How can a small protein grip a surface rich in arginine and lysine? These side chains end in positive charges that call for acids or hydrogen-bond partners, yet their long hydrocarbon stems offer nonpolar contact as well. That was the problem at our site on the transcriptional regulatory protein, C-terminal domain protein, from Bacteriovorax sp. BSW11_IV. All structures and binding outcomes here were computed, with no affinity measurements behind them.

The target sequence was: MNKINEAKARNNSTDEIYLVHEDMKLNKKLQTLAINGSDVSISQTEFKFLCYLIHHKDKLIPRDEIVTNVWGENFYITKNNFNTHVSNLRRKIVESIYTIYAIKGAGIKFSKKEI

The starting design, a 94-residue minibinder, was: SYEGMSLRELLALILEATREEADIAEEQALVSPEEAARFRREAEEAARQGNHDALMEVFNEVYNRLPASDERVQRIFQRVNEIEIRYFAVEAQQ

Predicted complex (target, then binder):
Amino acid sequence: MNKINEAKARNNSTDEIYLVHEDMKLNKKLQTLAINGSDVSISQTEFKFLCYLIHHKDKLIPRDEIVTNVWGENFYITKNNFNTHVSNLRRKIVESIYTIYAIKGAGIKFSKKEI
Amino acid sequence: SYEGMSLRELLALILEATREEADIAEEQALVSPEEAARFRREAEEAARQGNHDALMEVFNEVYNRLPASDERVQRIFQRVNEIEIRYFAVEAQQ
């Protein structure tokens, strides 16, 4: 009984299942994405990538850090393949006020679109 | 800005960015004149076909030959980021 009540108290269940970032709602259990209330088809890898970017919003993240945290340690990816993943994710989130900027030699940044 | 531009017009801007990269790469002897000519031909064909993914593949191949320290390269890539964002926005409206 105490463990169930403590689990309910500890478990802010909405925060554990959903990651909500302005116009984006990510279901971490089902690995689904909605932007402005509309479902967007996203792969498991793209979901992990987007989650990582959201947690590091506005920060420049080196390519190797992204590869390690999304694909895993010692995973090899070519520069062209990485760029394709960035482009694909950028396409998937096109309806958002956010996008992905790439900076050669430095990494990528998830930020609001500039006007 | 890129308002009112069609998908094909936006691809033409990516093609021009790819040509600028090839010019820089050739100027700096990072590719041979023959390689530079090949990149230009492949980019032109991809743009003619309306093939965004193929054009970006050529763009990225040339881009990967260029030094990050060159400010022209940085400006080209920033410009292509913006063009691609607009391209996908227009694509989604179809």
């Amino acid at each position: 009984m105490n463990k169930i009540n403590e689990a309910k108290a500890r478990n802010n269940s909405t925060d554990e299942i959903y990651l909500v970032h302005e116009d984006m709602k990510l279901n971490k259990k089902l690995q689904t994405l909605a932007i402005n209330g509309s479902d967007v088809s996203i792969s498991q890898t793209e979901f992990k990538f987007l989650c990582y970017l959201i947690h590091h919003k506005d920060k420049l993240i080196p390519r190797d850090e992204i590869v390690t945290n999304v694909w895993g340690e010692n995973f090899y990816i070519t520069k062209n393949n990485f760029n394709t993943h960035v482009s694909n994710l950028r396409r998937k989130i096109v309806e958002s006020i956010y996008t992905i900027y790439a900076i050669k030699g430095a990494g990528i940044k998830f930020s609001k679109k500039e006007i | 800005s890129y308002e009112g531009m069609s998908l094909r017009e936006l691809l033409a801007l990516i093609l021009e960015a790819t040509r600028e990269e090839a010019d820089i790469a050739e100027e700096q002897a990072l590719v041979s004149p023959e390689e530079a000519a090949r990149f230009r031909r492949e980019a032109e064909e991809a743009a003619r076909q309306g093939n965004h993914d193929a054009l970006m593949e050529v763009f990225n191949e040339v881009y990967n030959r260029l030094p990050a320290s060159d400010e022209r390269v940085q400006r080209i890539f920033q410009r292509v980021n913006e063009i691609e964002i607009r391209y996908f926005a227009v694509e989604a409206q179809q």

The binder's third and fourth helices and their connecting loop faced a target helix bearing Ser87, Arg90 and Arg91, a strand bearing Tyr101 and Ala102, and a loop bearing Lys104. A script chose replacements in the binder, and each candidate was compared with the parent sequence, the best design up to that point.

Applied to the starting design, p.Pro67Leu/p.Glu84Phe was predicted to disfavor binding strongly. Binder Glu84 had made a hydrogen bond to target Ser87 and a salt bridge to Arg90, and phenylalanine could supply neither. Pro67 had only grazed target Lys104, though it may have shaped the binder's loop. No reliable complex emerged, so any explanation was an inference.

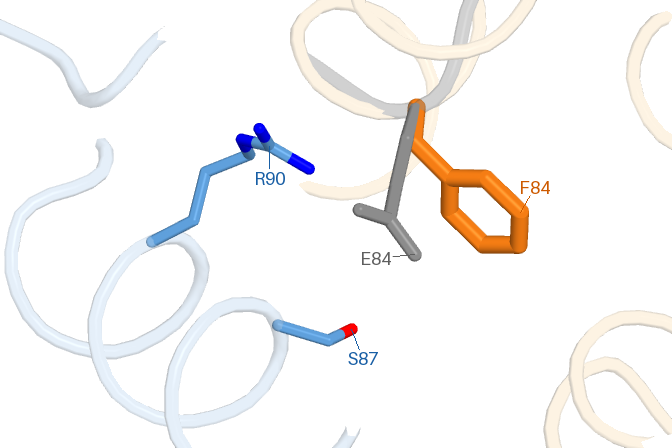
The p.Glu84Phe replacement is overlaid on the earlier pose near Ser87 and Arg90, with the old side chain gray, the new one orange and target residues blue. These views use one predicted model apiece and draw its polar contacts as dashes; a bond that most other predictions lack is treated as absent in the text.

With p.Asn81Ser/p.Ile85Leu, the binder was expected to bind far worse. Its Asn81 had hydrogen-bonded to target Arg90 and the Ala102 backbone, while Ile85 nestled among Arg90, Thr99, Tyr101 and Lys113. Serine might have fallen short and leucine fitted differently, but the placement was too uncertain to tell.

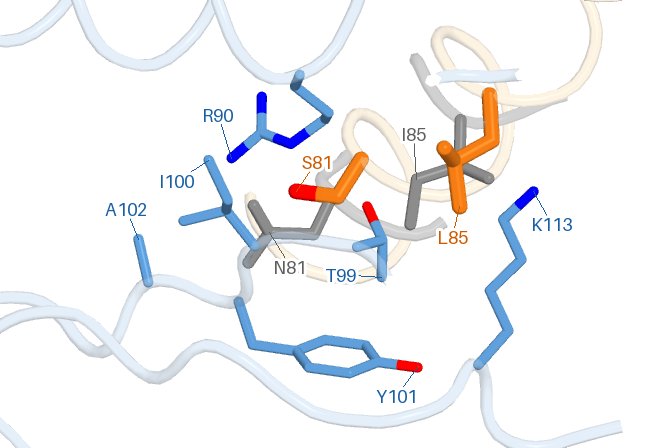
Here p.Asn81Ser/p.Ile85Leu is shown with target Arg90, Thr99, Tyr101, Ala102 and Lys113.

For the modelled complex, p.Phe77Tyr/p.Ala89Glu was a large affinity-enhancing change. Binder Phe77 had rested on target Ala102, and tyrosine reached Ile103 and Lys104 too. Glu89 leaned against target Val94, which alanine had hardly reached, and formed a salt bridge with Lys113. Broader packing and a new charge pair could both have helped, and both replacements entered the parent sequence.

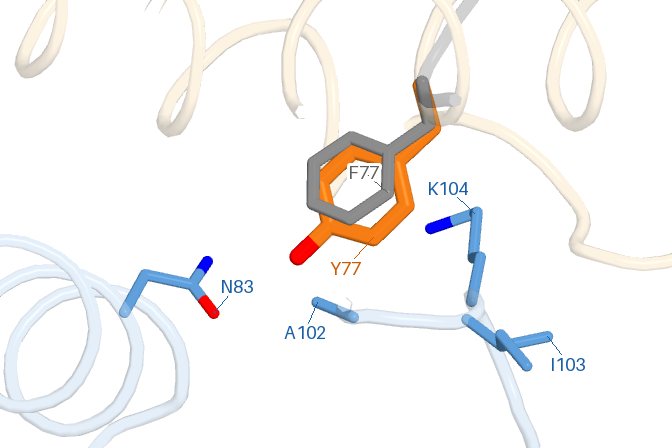
The p.Phe77Tyr replacement appears beside target Ala102, Ile103 and Lys104.

Against p.Asn81Gln/p.Phe88Tyr, the parent sequence was predicted to be much the better binder. Gln81 kept asparagine's hydrogen bonds and added contact with target Tyr101. Binder Phe88 had lain across target Arg90, Arg91 and Val94; tyrosine gave up Arg90 and hydrogen-bonded to Ser87. Binder Glu84 lost its own bond to that serine, suggesting competition, and binder Asn60 left target Asn83.

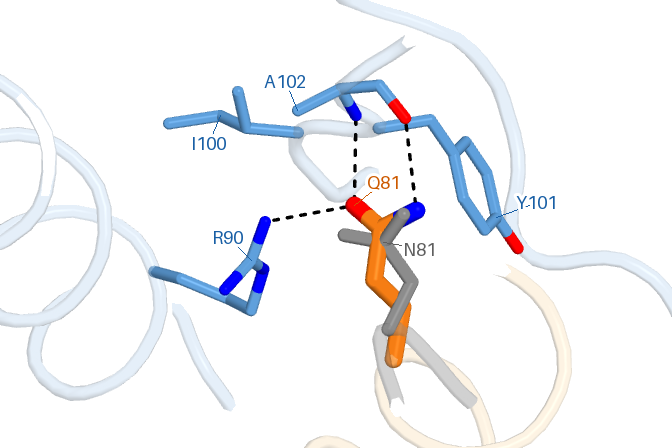
This view shows p.Asn81Gln with target Arg90, Tyr101 and Ala102.

Applied to the parent sequence, p.Pro67Tyr/p.Tyr77Leu heavily disfavored predicted binding. Leucine removed the ring that had spanned target Ala102 to Lys104, while tyrosine displaced a loop proline with little target contact. Lost packing or a loosened loop could explain why the binder found no convincing position.

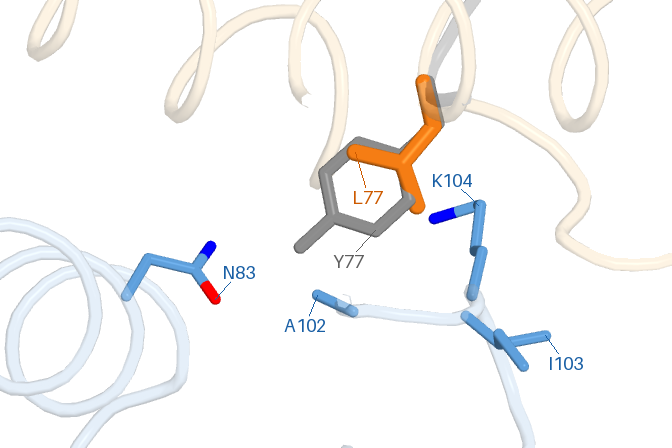
The p.Tyr77Leu replacement is superimposed on the earlier pose by target Ala102, Ile103 and Lys104.

Once p.Phe88Val/p.Glu89Gln was made, the binder was expected to bind much worse. Valine offered less surface to the target's arginine stems and Val94, and neutral glutamine could not keep the salt bridge to target Lys113. With no dependable model of the complex, the two effects stayed entangled.

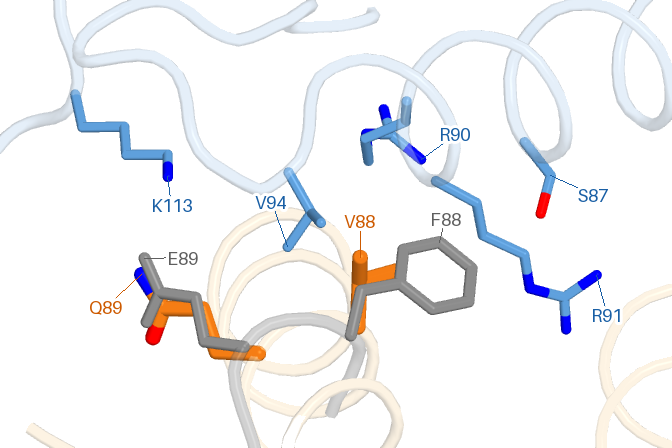
Here p.Phe88Val/p.Glu89Gln is drawn with target Arg90, Arg91, Val94 and Lys113.

The p.Asn81Tyr/p.Glu84Val variant was a large affinity-reducing change in the prediction. Both original side chains had been polar partners of target Arg90. A bulky ring and a short hydrocarbon branch probably suited that arginine's tip poorly, and the docking became uncertain.

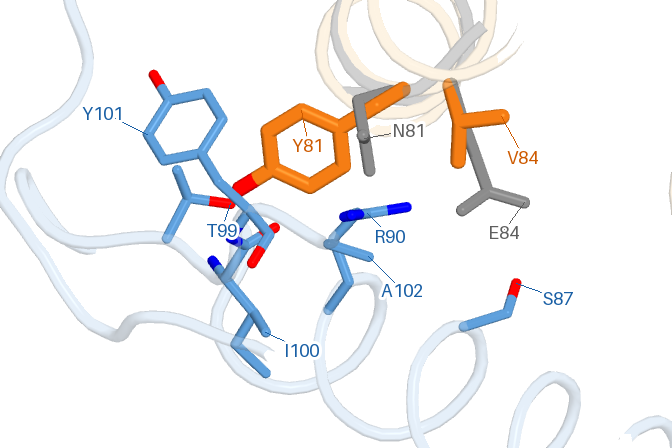
The p.Asn81Tyr/p.Glu84Val pair is laid over the earlier pose near target Ser87, Arg90 and Ala102.

When p.Ser6Thr/p.Asn81Gln went ahead, the parent sequence was outperformed in predicted binding. Binder position 6 had no lasting target contact before or after. Gln81 preserved the hydrogen bonds to target Arg90 and the Ala102 backbone, and its extra methylene came with added packing against Tyr101. Glutamine was the likelier contributor, though threonine could have acted indirectly, and Tyr88 now looked like the liability in the earlier glutamine candidate. Thr6 and Gln81 were carried forward.

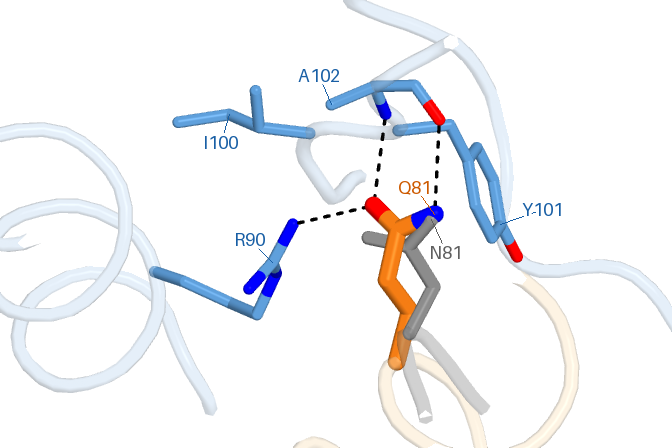
The p.Asn81Gln replacement is seen among target Arg90, Tyr101 and Ala102.

Applied to this parent sequence, p.Gln78Asn/p.Glu84Arg was computed to disfavor binding sharply. Binder Gln78 had hydrogen-bonded to the target's Ala102 backbone, which a shorter amide might miss. Arginine at 84 put a positive charge where glutamate had paired with target Arg90. Repulsion was plausible, although no trustworthy complex was available to show it.

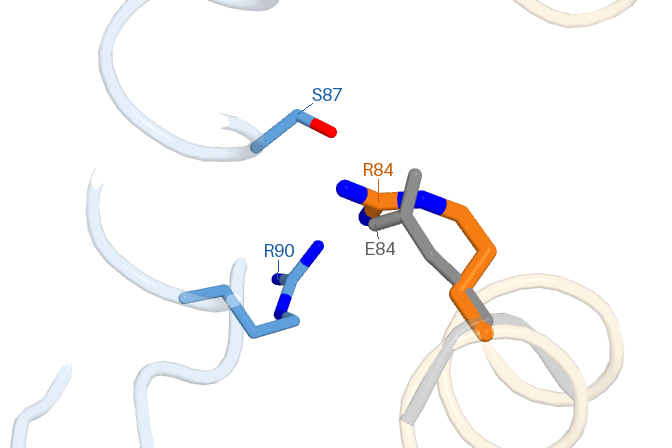
Here p.Glu84Arg is overlaid on the earlier pose beside target Ser87 and Arg90.

With p.Tyr63Phe/p.Glu91Tyr in place, modelled binding was far worse. Binder Tyr63 had met target Lys104 through packing and a backbone hydrogen bond, both still possible in principle for phenylalanine. Tyrosine at binder position 91, however, could not replace the salt bridge to target Arg91. That loss was the more obvious suspect, but the binder's position was unresolved.

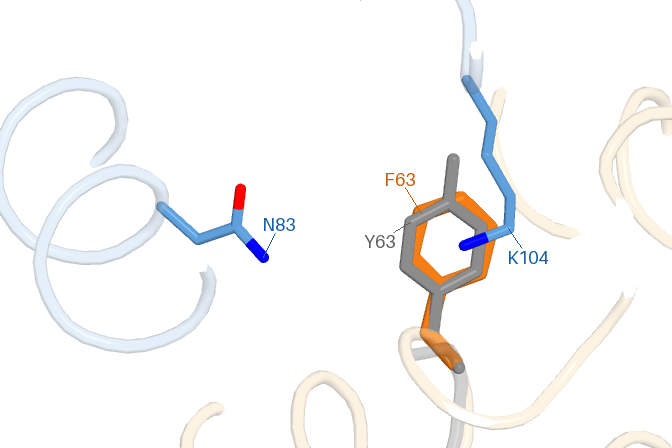
This close-up shows p.Tyr63Phe with target Asn83 and Lys104.

For the complex, p.Gln81Asn/p.Ile85Leu was predicted to reduce affinity greatly. Asn81 retained the hydrogen bonds but lost packing against target Tyr101 and Ala102. Leu85 still touched target Thr99 and Lys113, but no longer Arg90 or Tyr101. A new hydrogen bond from binder His52 to target Arg91 apparently could not compensate for the looser fit along the strand.

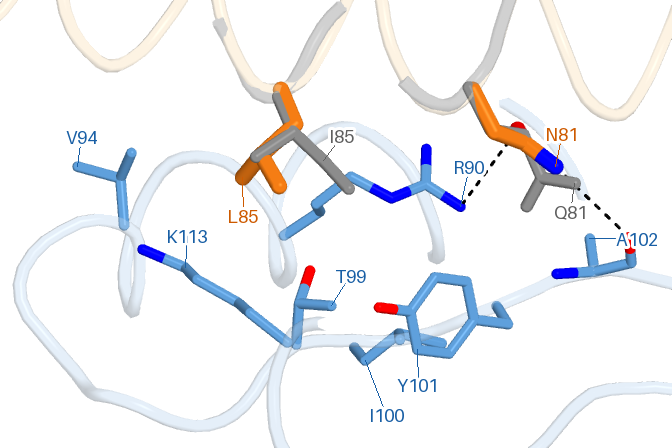
The p.Gln81Asn/p.Ile85Leu pair appears with target Arg90, Thr99, Tyr101, Ala102 and Lys113.

Set against p.Glu84Leu/p.Ile85His, the parent sequence remained by far the better predicted binder. Leucine removed the acid serving target Ser87 and Arg90, and histidine put a flat, polar ring where isoleucine had fitted between Arg90 and Tyr101. Either mismatch could have left the complex so poorly defined.

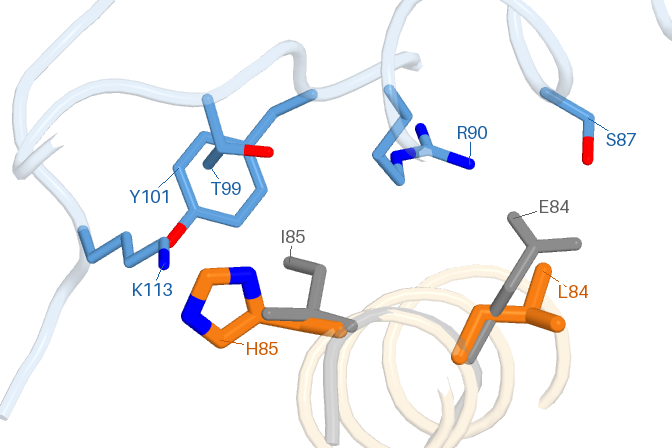
Here p.Glu84Leu/p.Ile85His is superimposed on the earlier pose near target Ser87, Arg90 and Tyr101.

Applying p.Gln81Val/p.Ala92Ile strongly disfavored computed binding. Valine had no amide for target Arg90 or the Ala102 backbone, and isoleucine added bulk where alanine had just brushed target Val94 and Glu95. The missing hydrogen bonds seemed the likelier cause, though no settled arrangement emerged.

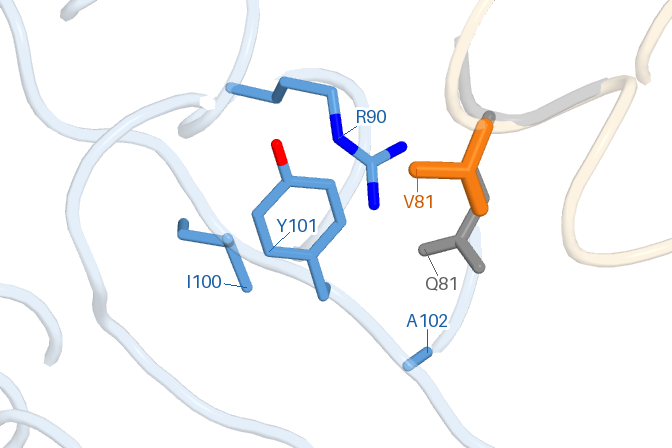
The p.Gln81Val replacement is placed on the earlier pose by target Arg90, Tyr101 and Ala102.

After p.Ala68Leu/p.Glu84Lys, the binder was expected to bind far worse. Binder Ala68 had tucked against target Lys104, where leucine might crowd, and lysine reversed the charge facing target Arg90. Like every earlier candidate that gave up Glu84, this one lacked a credible complex, although each had carried a second replacement.

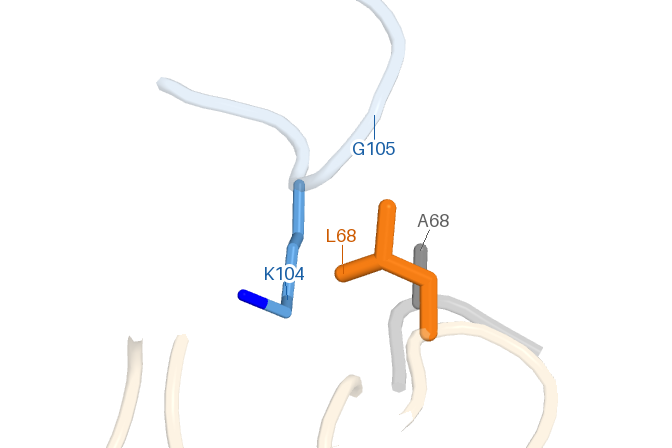
Here p.Ala68Leu is overlaid on the earlier pose beside target Lys104 and Gly105.

In the model, p.Asn64Asp/p.Phe88Leu was a large affinity-reducing change. Asp64 touched target Lys79 as asparagine had, without gaining a salt bridge. Leu88 kept target Arg90 and Arg91 but missed Val94, while binder Glu89 also left Val94 and Ile85 left target Thr99. The phenyl ring may therefore have helped seat this whole end of the helix.

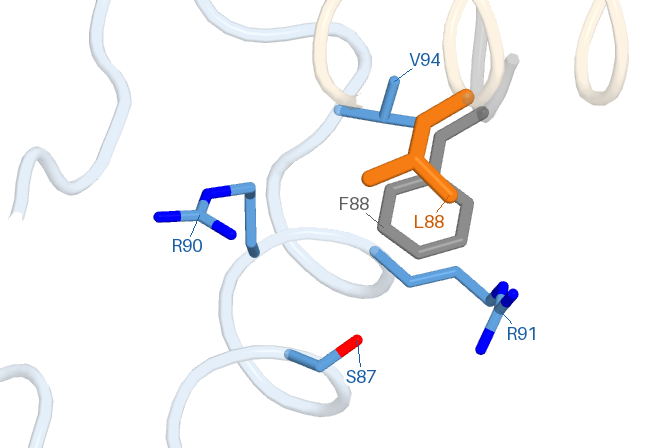
This view shows p.Phe88Leu with target Arg90, Arg91 and Val94.

Compared with p.Leu66Val/p.Ala68Gly, the parent sequence was predicted to bind better, by a clear but less dramatic margin. The backbone hydrogen bond from binder position 66 to target Lys104 disappeared, as did alanine's packing against that lysine. Both new residues only skimmed it, perhaps because the loop changed shape.

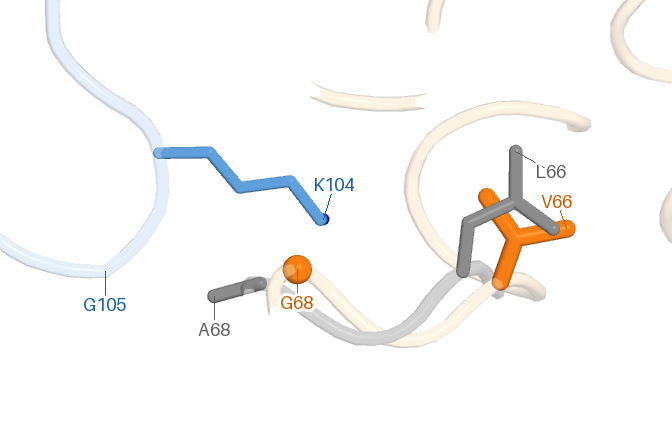
The p.Leu66Val/p.Ala68Gly pair is drawn next to target Lys104 and Gly105.

Applied to the parent sequence, p.Gln74Met/p.Phe88Gly was expected to disfavor binding severely. Methionine lacked the amide that had bonded to the target's Lys104 backbone. Glycine removed the ring covering target Arg90, Arg91 and Val94, and might also have weakened the helix. The binder could not be placed reliably.

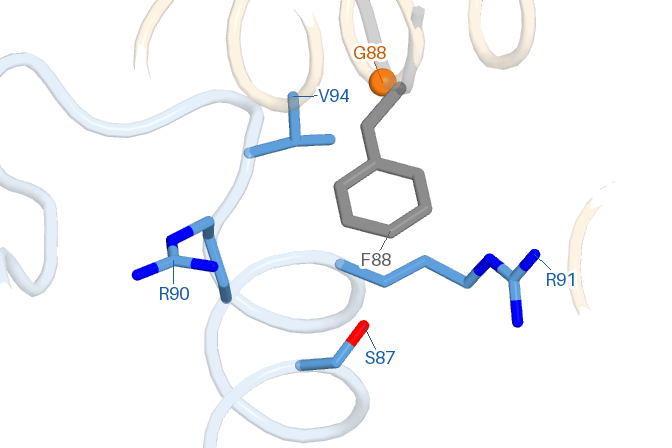
Here p.Phe88Gly is laid over the earlier pose near target Arg90, Arg91 and Val94.

With p.Ile85Ala/p.Ala92Leu, predicted binding was much worse. Alanine probably left a gap where isoleucine had met target Arg90, Thr99, Tyr101 and Lys113. Extra bulk at the margin, near target Val94 and Glu95, offered no evident rescue, and the complex was indeterminate.

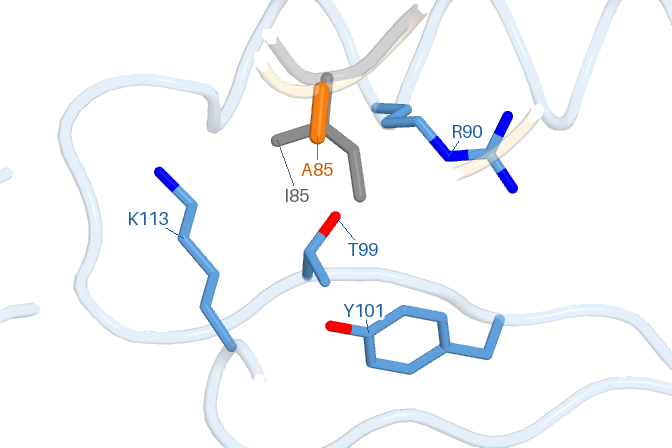
The p.Ile85Ala replacement is overlaid on the earlier pose among target Arg90, Thr99, Tyr101 and Lys113.

For the modelled complex, p.Glu57Gln/p.Tyr63Asp was an affinity-enhancing change. Binder Glu57 had scarcely met target Asn80, and glutamine made no persistent contact. Asp63 kept the packing and backbone hydrogen bond to target Lys104 and added a salt bridge, while binder Tyr77 regained contact with that lysine. The charge pair was the natural explanation, though it was never tested alone. Both replacements were kept.

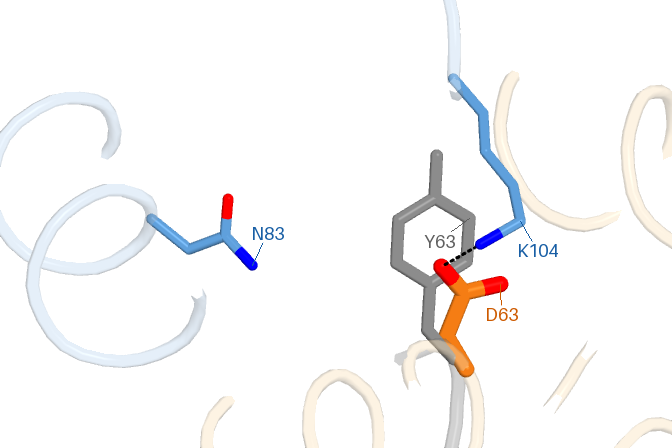
This close-up shows p.Tyr63Asp with target Asn83 and Lys104.

That candidate was the best overall, combining p.Ser6Thr/p.Glu57Gln/p.Tyr63Asp/p.Phe77Tyr/p.Asn81Gln/p.Ala89Glu. Its interface was confidently modelled, and it was predicted to bind far better than the starting design.

Its sequence was: SYEGMTLRELLALILEATREEADIAEEQALVSPEEAARFRREAEEAARQGNHDALMQVFNEVDNRLPASDERVQRIYQRVQEIEIRYFEVEAQQ

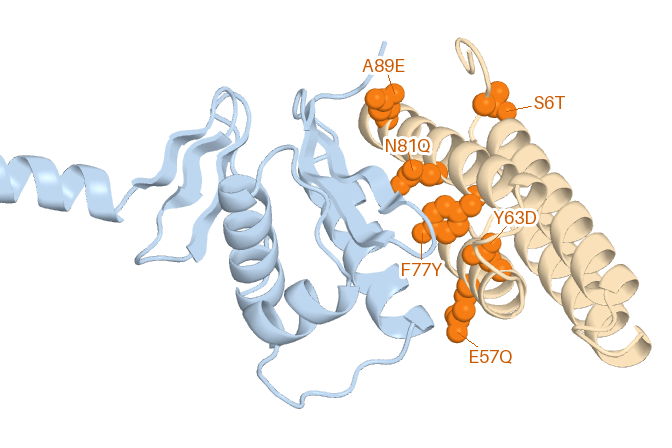
The whole final complex shows the target in pale blue, the binder in pale orange and side chains differing from the start as orange spheres.

So what did this target want? With the caution that replacements always came in pairs, the predictions favored acids facing its positive charges: binder Asp63 for target Lys104, Glu84 for Arg90, Glu89 for Lys113, and Asp53 and Glu91 for Arg91. They favored glutamines at binder positions 74, 78 and 81 to reach the target's exposed backbone, with Gln81 also engaging Arg90. For packing, they favored binder Tyr77 over target Ala102 and Lys104, Ile85 against Arg90 and Tyr101, and Phe88 across the arginine stems and Val94, with the binder's Leu66 and Ala68 holding the loop against Lys104.

On the binder, the predictions argued for avoiding nonpolar or positive side chains at 84, loss of the amide at 81, and reshaping of 85 or 88, where even leucine for isoleucine or tyrosine for phenylalanine accompanied large predicted losses. The favored design met the charged tips of the target's side chains with acids and amides, and covered their stems with closely fitting hydrocarbon.